# Shaping an antibody interface with molybdenum cofactor guanylyltransferase

The starting design is an antibody Fv that rests loops from both chains on a largely helical surface of its target, molybdenum cofactor guanylyltransferase from Verrucomicrobiota. Every structure and binding outcome here is computed, and none is measured.

Starting design: VH: QVQLVQSGAEVKKPGASVKVSCKASGYTESKSYNNWMRQAPGQGLEWMGWILTYNRNTKYADKFQGRVTFTLDTSISTAYMELSRLRSDDTAVYYCARFSVFTPEEFYWGQGTLVTVSS VL: DVVMTQSPLSLPVTLGQPASISCRSSQSLVDVNGETLLHWYLQKPGQSPQLLIYKLSNRFSGVPDRFSGSGSGTDFTLKISRVEAEDVGVYYCMQLLDWPLTFGQGTKLEIK

Target: MKPPVSQPSPRPAPACEICILAGGLSSRMGRDKARLRLGRRTLLGHVRALAAELGPPVRVIRRDLVPRCGPLGGIYTALKTTRAEAVLFLSCDMPFVSAGLVTKLLAPQPARPVAIFVEAEDIVGFPFLLPRTALPGVEAQMTAQRFSLQALAAALRARRLQLGPTAAAQLFNVNTPEDFAEARRRWARKTSATD

Predicted starting complex, target first:
């Protein structure tokens, strides 16, 4: 009796996956934000376009496996379900993050990936890279009900990429109508400064 | 146009403190770095640190850490720099300078405040 | 800290002649977006610094076209094609890549 023909091997696991955290867009107030546009694209559309330039496979996380854990819910969901060795995290609320900044986070690849957070004005946050092996640390923070990225970065002993004066502007976060008005003004400057 | 108007010149003795004010007008940006610089007579410019106008977070250059304090009074659009335990080598023109988080290439400078420290 | 080094420190020039000022940084000033974060200022006697050139080569509004900036990631040049009397003062390069902000030592331009 011949052994059955084995199925083709699955494609190799990627070294990195990009995950866009978009869980807040499912709420009633978040659905109003989801319709906001800068030029031809929504806020999420800008972040998806950025991610598509970078090479790694891209996933949008819209629902958390464990609700009400702040940003850690989306992080947990991504790390729990990824096949990649590391995940780069983007926020749907941050339309001005550049390919150059993300590439800098991806470039320093030691033999094993390490956790790296962007830091500006003494605040750590998006974008950041986590190895898949960070999952137990994320779980421990969720169990302790410590849901901040600051606490996670400290717990993981993450490397911090300190941004200077001009790069920190990329970290603008659209949370309020006033933030969106400012984002529109910044967008107008960006399109007029193409010379 | 943005204008930054600083308080007048001061003469101090060693060991004293000085507090320089910087009043902003014509400003439309809500999030700015309010920087402080100084320039000793005949010398170059030296960055002292900043205060963020929207949350009052500060960063001090290592050289001034422990001697300088930046504050804001947002009701009158005024930033302050206080330098304590003055020495004769603190004699300088002190500048405030602002730029928006979104347009960091555009600096606006105050007119400068001469602080003379002499015994 | 990023160290900025200017040369010359004193620059006597005949009216109408060109002038050139060099600035060197201890590390590349090219940011993650490929922009070179180097500004040039003029401080006229008794005045605060005024912006001439931003991000390596961009003339600020109102700056005459006789001023131009150029360079690489660590070596920068400010040129004045024809020096005028109003150009007298001290020229500074400044980097905006990292905190702390740092300046060159200054180049004093004088008419001889």

H: and L: mark heavy- and light-chain residues, numbered sequentially along each chain; target residues have no prefix. Initially, H:Tyr33, H:Trp50, H:Leu52 and H:Tyr54 gather around Glu121, while H:Phe102 lies against Phe172, Glu182 and Arg186. L:Asn33 hydrogen-bonds to Ser98, and L:Leu37, L:Leu96 and L:Trp99 cover Pro165 and Thr166.

## Round 1

Q: What happens with asparagine in place of H:Thr58 and phenylalanine in place of L:Asn33?

A: The variant is predicted to bind far worse and is dropped. H:Thr58 has no stable target contact, whereas L:Asn33 makes a hydrogen bond to Ser98 that phenylalanine cannot. That loss may matter, but the variant cannot be reliably placed on the target.

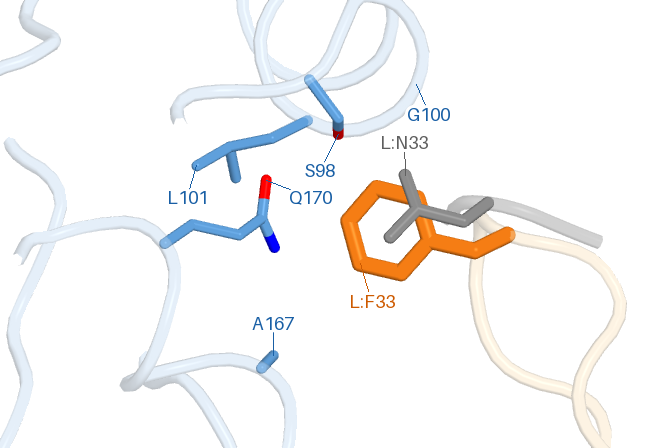
Phenylalanine (new, orange) in place of L:Asn33 (old, gray), with target residues Ser98 and Gln170 in blue. Dashes in these pictures mark polar contacts in a single prediction; the description keeps to bonds found in a majority of the models.

## Round 2

Q: What about tyrosine in place of H:Phe102 and phenylalanine in place of L:Leu101?

A: This pair is predicted to be very damaging, so the start remains the parent sequence. One replacement adds a hydroxyl to the ring lying against Phe172; the other enlarges a residue that grazes Pro165. Crowding is conceivable, but the modelled complex is too uncertain to tell.

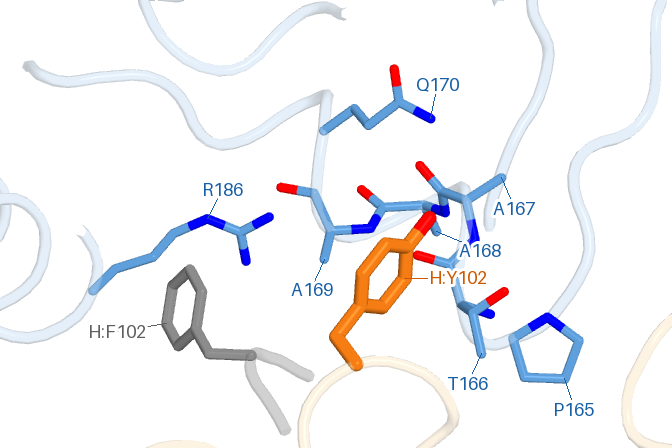
Tyrosine in place of H:Phe102, overlaid on the parent's pose, with Pro165 through Gln170 and Arg186.

## Round 3

Q: How does arginine in place of H:Asn55 fare?

A: It is predicted to bind far better and becomes the parent sequence. Asparagine makes no lasting contact from this CDR-H2 position, while the longer arginine just reaches Glu121 and Ile123. Positive charge near Glu121 plausibly helps, though such light contact hardly explains so large a gain.

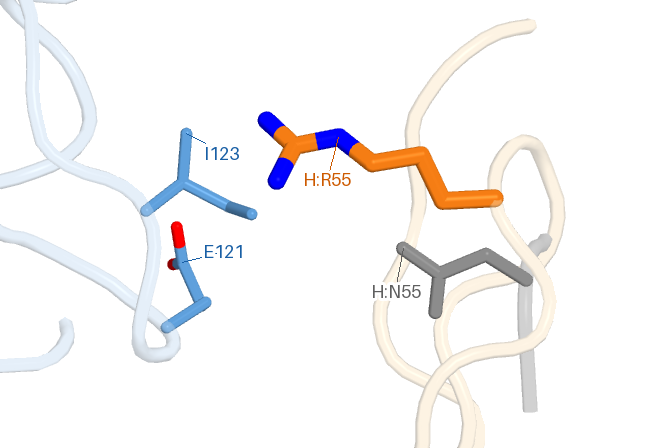
Arginine in place of H:Asn55, with Glu121 and Ile123.

## Round 4

Q: What follows from histidine in place of H:Trp50 and glutamate in place of H:Phe102?

A: Predicted binding is much worse, and neither is kept. H:His50 loses tryptophan's contact with Glu121. H:Glu102 forms a salt bridge with Arg186 but gives up Phe96 and Phe172 and sits near the similarly charged Glu182, probably a poor trade.

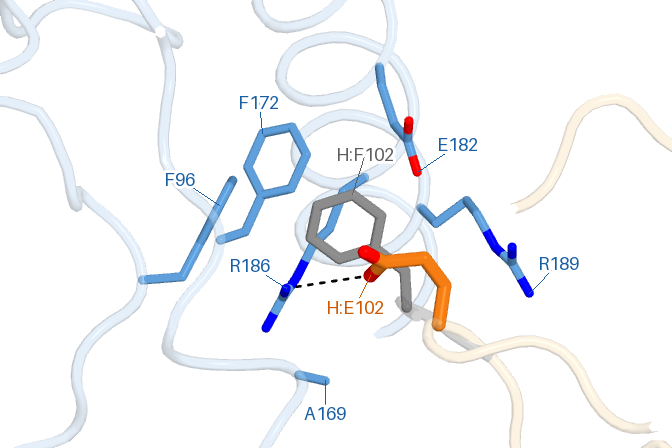
Glutamate in place of H:Phe102, with Phe96, Phe172, Glu182 and Arg186.

## Round 5

Q: What does histidine in place of H:Tyr33 do?

A: It is predicted to be damaging, and tyrosine stays. Both rings lie against Glu121 and hydrogen-bond to it, so the local contacts offer no explanation. Farther away, L:Leu96 loses its Pro165 contact and a hydrogen bond to Thr166, suggesting a shifted fit.

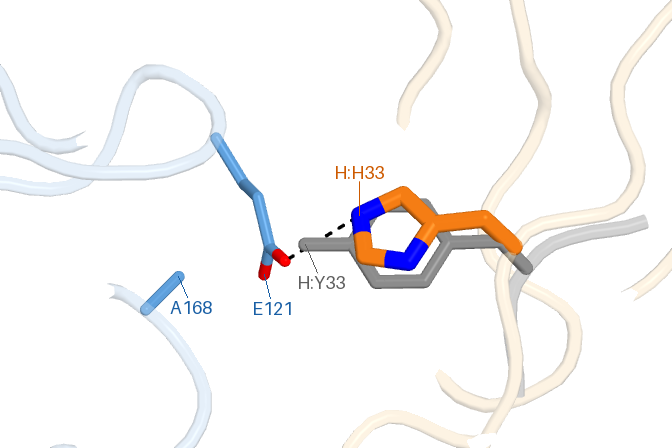
Histidine in place of H:Tyr33, with Glu121 and Ala168.

## Round 6

Q: How do proline in place of H:Glu29 and serine in place of L:Leu37 affect the design?

A: Together they are predicted to be advantageous, and both join the parent sequence. Proline removes a negative charge from CDR-H1 beside Glu182, while serine keeps leucine's contact with Thr166 and adds a hydrogen bond. H:Tyr27 now bonds to Glu182, and H:Ser30 switches from Glu182 to Asp179. Either replacement could account for the gain.

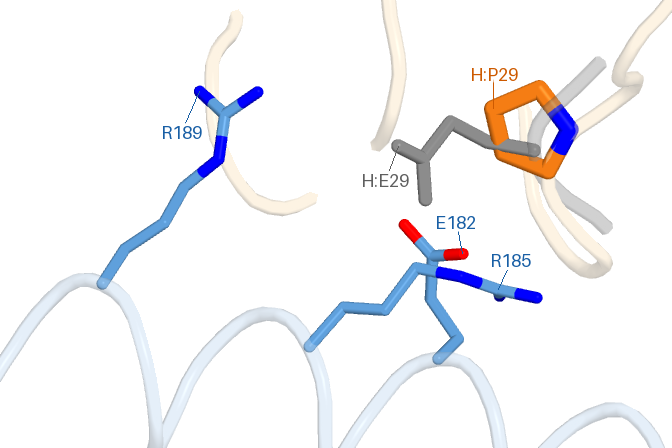
Proline in place of H:Glu29, with Glu182, Arg185 and Arg189.

## Round 7

Q: What comes of tyrosine in place of H:Ser30 and isoleucine in place of H:Trp50?

A: The variant is predicted to bind worse and is set aside. Tyrosine preserves serine's contact with Glu178 and its hydrogen bond to Asp179. Isoleucine only brushes Glu121, where tryptophan's broad ring rests, making it the likelier, though unproven, cause.

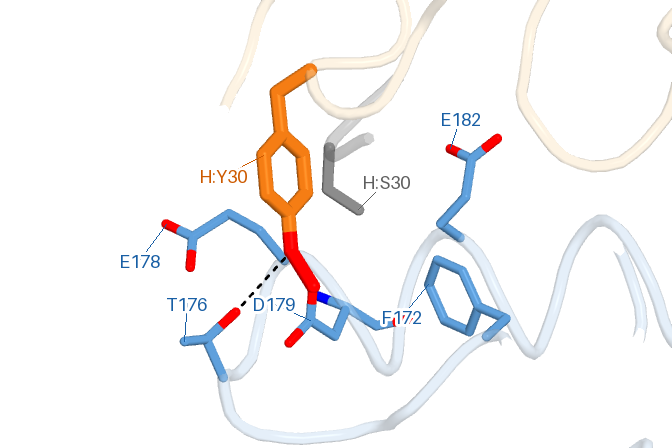
Tyrosine in place of H:Ser30, with Glu178 and Asp179.

## Round 8

Q: And isoleucine in place of H:Ser100, with glycine in place of L:Ser37?

A: The combination is predicted to be damaging, so both serines remain. H:Ile100 loses a faint contact with Glu182. Glycine, lacking a side chain, forfeits the hydrogen bond and most of the packing at Thr166, which may be the greater cost.

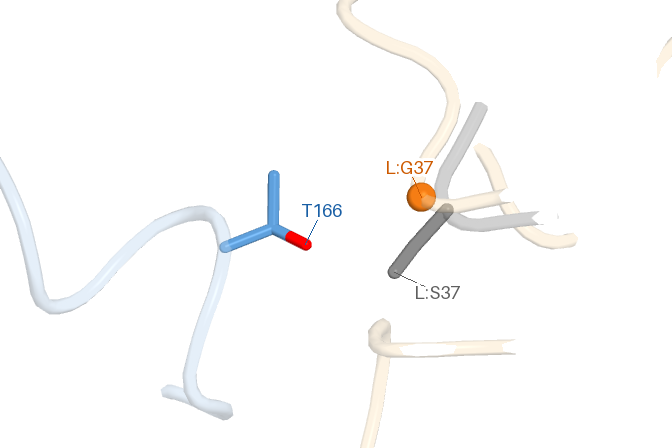
Glycine in place of L:Ser37, with Thr166.

## Round 9

Q: What is the effect of arginine in place of H:Trp50 and tryptophan in place of H:Phe102?

A: They are predicted to be tolerated, with no clear gain, and the parent sequence stands. H:Arg50 merely skims Glu121, although its charge is complementary. H:Trp102 retains the contacts with Phe96, Phe172 and Arg186 and hydrogen-bonds to Glu182. Gains and losses may cancel.

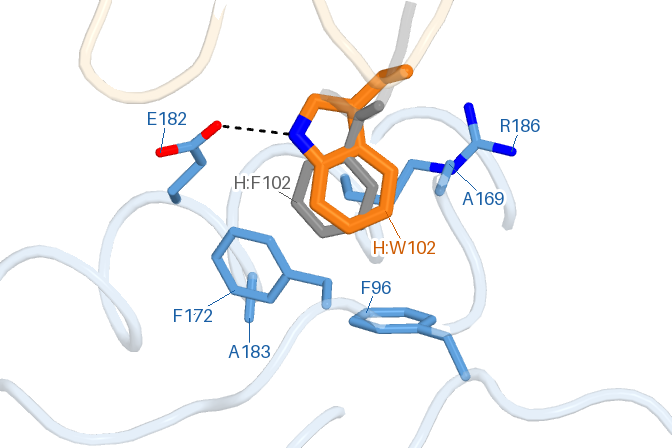
Tryptophan in place of H:Phe102, with Phe96, Phe172, Glu182 and Arg186.

## Round 10

Q: How does aspartate in place of L:Asn33 compare?

A: Predicted binding is about the same, and asparagine is retained. The similarly sized aspartate stays near Ser98 but loses the hydrogen bond. A new bond from L:Asp31 to the Ala167 backbone may compensate.

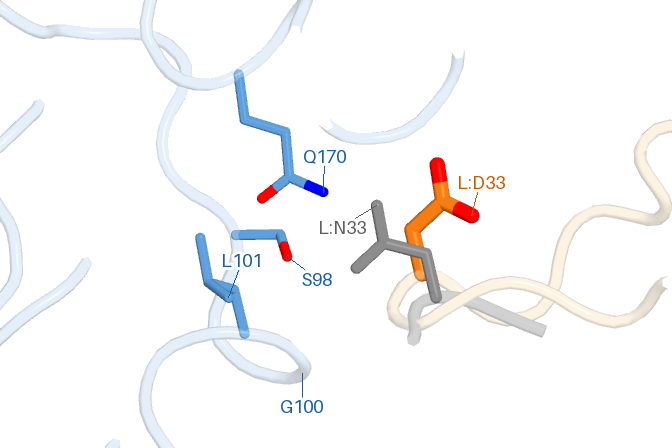
Aspartate in place of L:Asn33, with Ser98 and Gln170.

## Round 11

Q: What results from glutamate in place of H:Tyr33 and threonine in place of H:Val101?

A: This variant is predicted to bind much worse and is discarded. H:Glu33 confronts Glu121 with a negative charge where tyrosine offers a hydrogen bond. H:Thr101 meets Glu182 instead of valine's partner, Phe172. Repulsion and lost hydrophobic contact could both contribute.

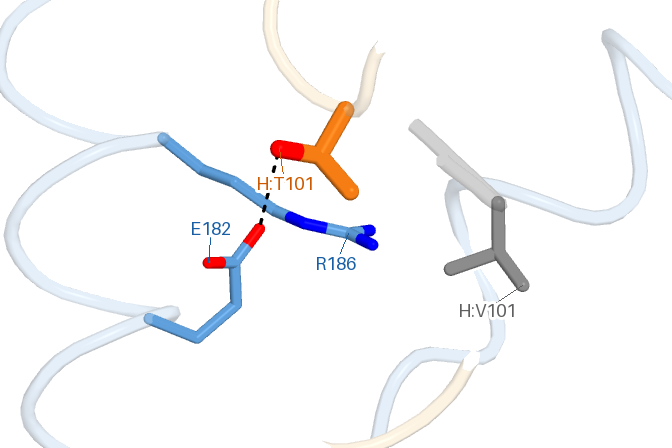
Threonine in place of H:Val101, with Glu182 and Arg186 and the parent overlaid on the new pose.

## Round 12

Q: What about proline in place of H:Lys31 and asparagine in place of L:Ser37?

A: The pair is predicted to be severely damaging and goes no further. H:Lys31 lies along Phe172, hydrogen-bonds to Asn173 and forms a salt bridge with Asp179; proline exchanges all this for contact with Glu182. Since asparagine preserves serine's interactions with Thr166, suspicion falls mainly on losing the lysine.

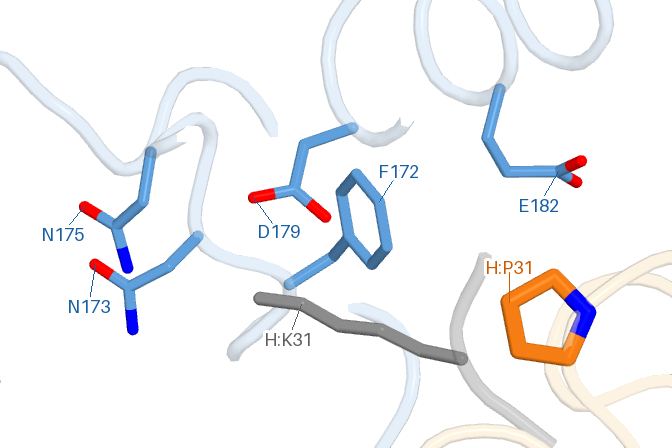
Proline in place of H:Lys31, with Phe172, Asn173, Asp179 and Glu182.

## Round 13

Q: How do serine in place of H:Arg55 and phenylalanine in place of L:Leu96 fare?

A: Far worse binding is predicted, leaving the parent sequence unchanged. Arginine by now rests against Ile123, a contact the short serine loses. L:Phe96 still meets Pro165, but its backbone no longer hydrogen-bonds to Thr166. Each chain appears to lose a foothold.

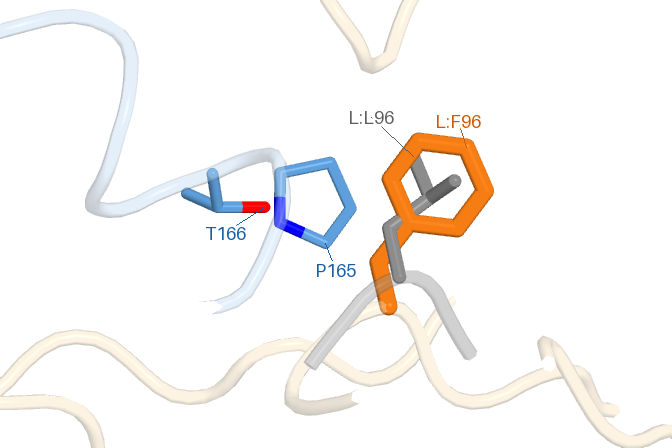
Phenylalanine in place of L:Leu96, with Pro165 and Thr166.

## Round 14

Q: What happens with asparagine in place of H:Phe99 and leucine in place of H:Phe102?

A: The design is predicted to bind better, and both replacements are kept. H:Asn99 gives up only a glancing contact with Pro165, and H:Leu102 still fits against Phe96, Phe172, Glu182 and Arg186. Meanwhile, Arg189 gains a salt bridge with H:Glu105 and contact with L:Tyr54. Smaller side chains may let CDR-H3 settle differently, but their separate contributions are unknown.

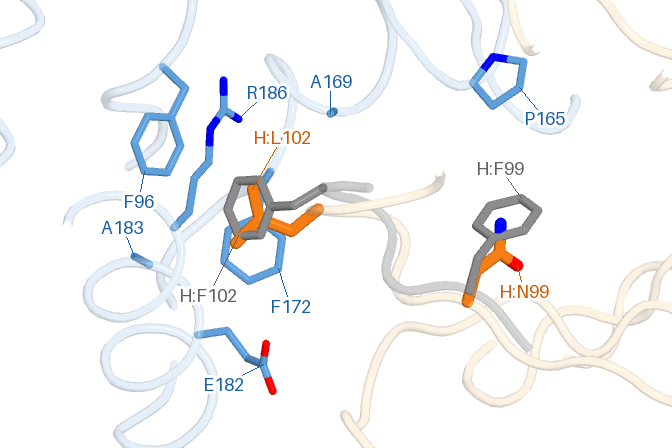
Leucine in place of H:Phe102 and asparagine in place of H:Phe99, with Phe96, Pro165, Phe172 and Arg186.

## The resulting design

The best design overall is predicted to bind far better than the start. It carries the replacements H:Pro29, H:Arg55, H:Asn99, H:Leu102 and L:Ser37.

Final sequence: VH: QVQLVQSGAEVKKPGASVKVSCKASGYTPSKSYNNWMRQAPGQGLEWMGWILTYRRNTKYADKFQGRVTFTLDTSISTAYMELSRLRSDDTAVYYCARNSVLTPEEFYWGQGTLVTVSS VL: DVVMTQSPLSLPVTLGQPASISCRSSQSLVDVNGETSLHWYLQKPGQSPQLLIYKLSNRFSGVPDRFSGSGSGTDFTLKISRVEAEDVGVYYCMQLLDWPLTFGQGTKLEIK

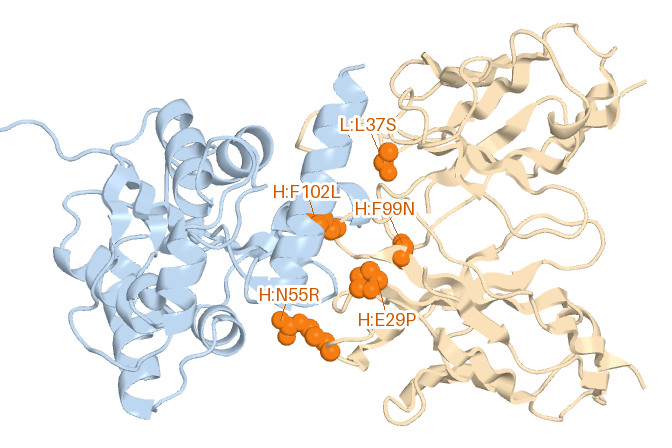
The final complex, with the target pale blue, the binder pale orange and side chains that differ from the start as orange spheres.

## What this target wants

Around Glu121 and Ile123, the predictions favor H:Tyr33 and the long, positive H:Arg55, each supported by a single replacement. They also lean toward a large side chain such as H:Trp50.

At Phe96 and Phe172, they favor hydrophobic contact from H:Val101 and H:Leu102, and the latter position needs no aromatic ring. The acidic stretch around Asp179 and Glu182 appears to suit positive H:Lys31 and uncharged H:Pro29, while Arg189 pairs with H:Glu105 and H:Glu106. At Thr166, the favored arrangement uses hydrogen bonds from the small, polar L:Ser37 and the L:Leu96 backbone.

The predictions argue against acidic side chains close to Glu121 or Glu182, and against removing the bonds to Thr166, Asn173 and Asp179. Because most replacements come in pairs, these preferences remain inferences.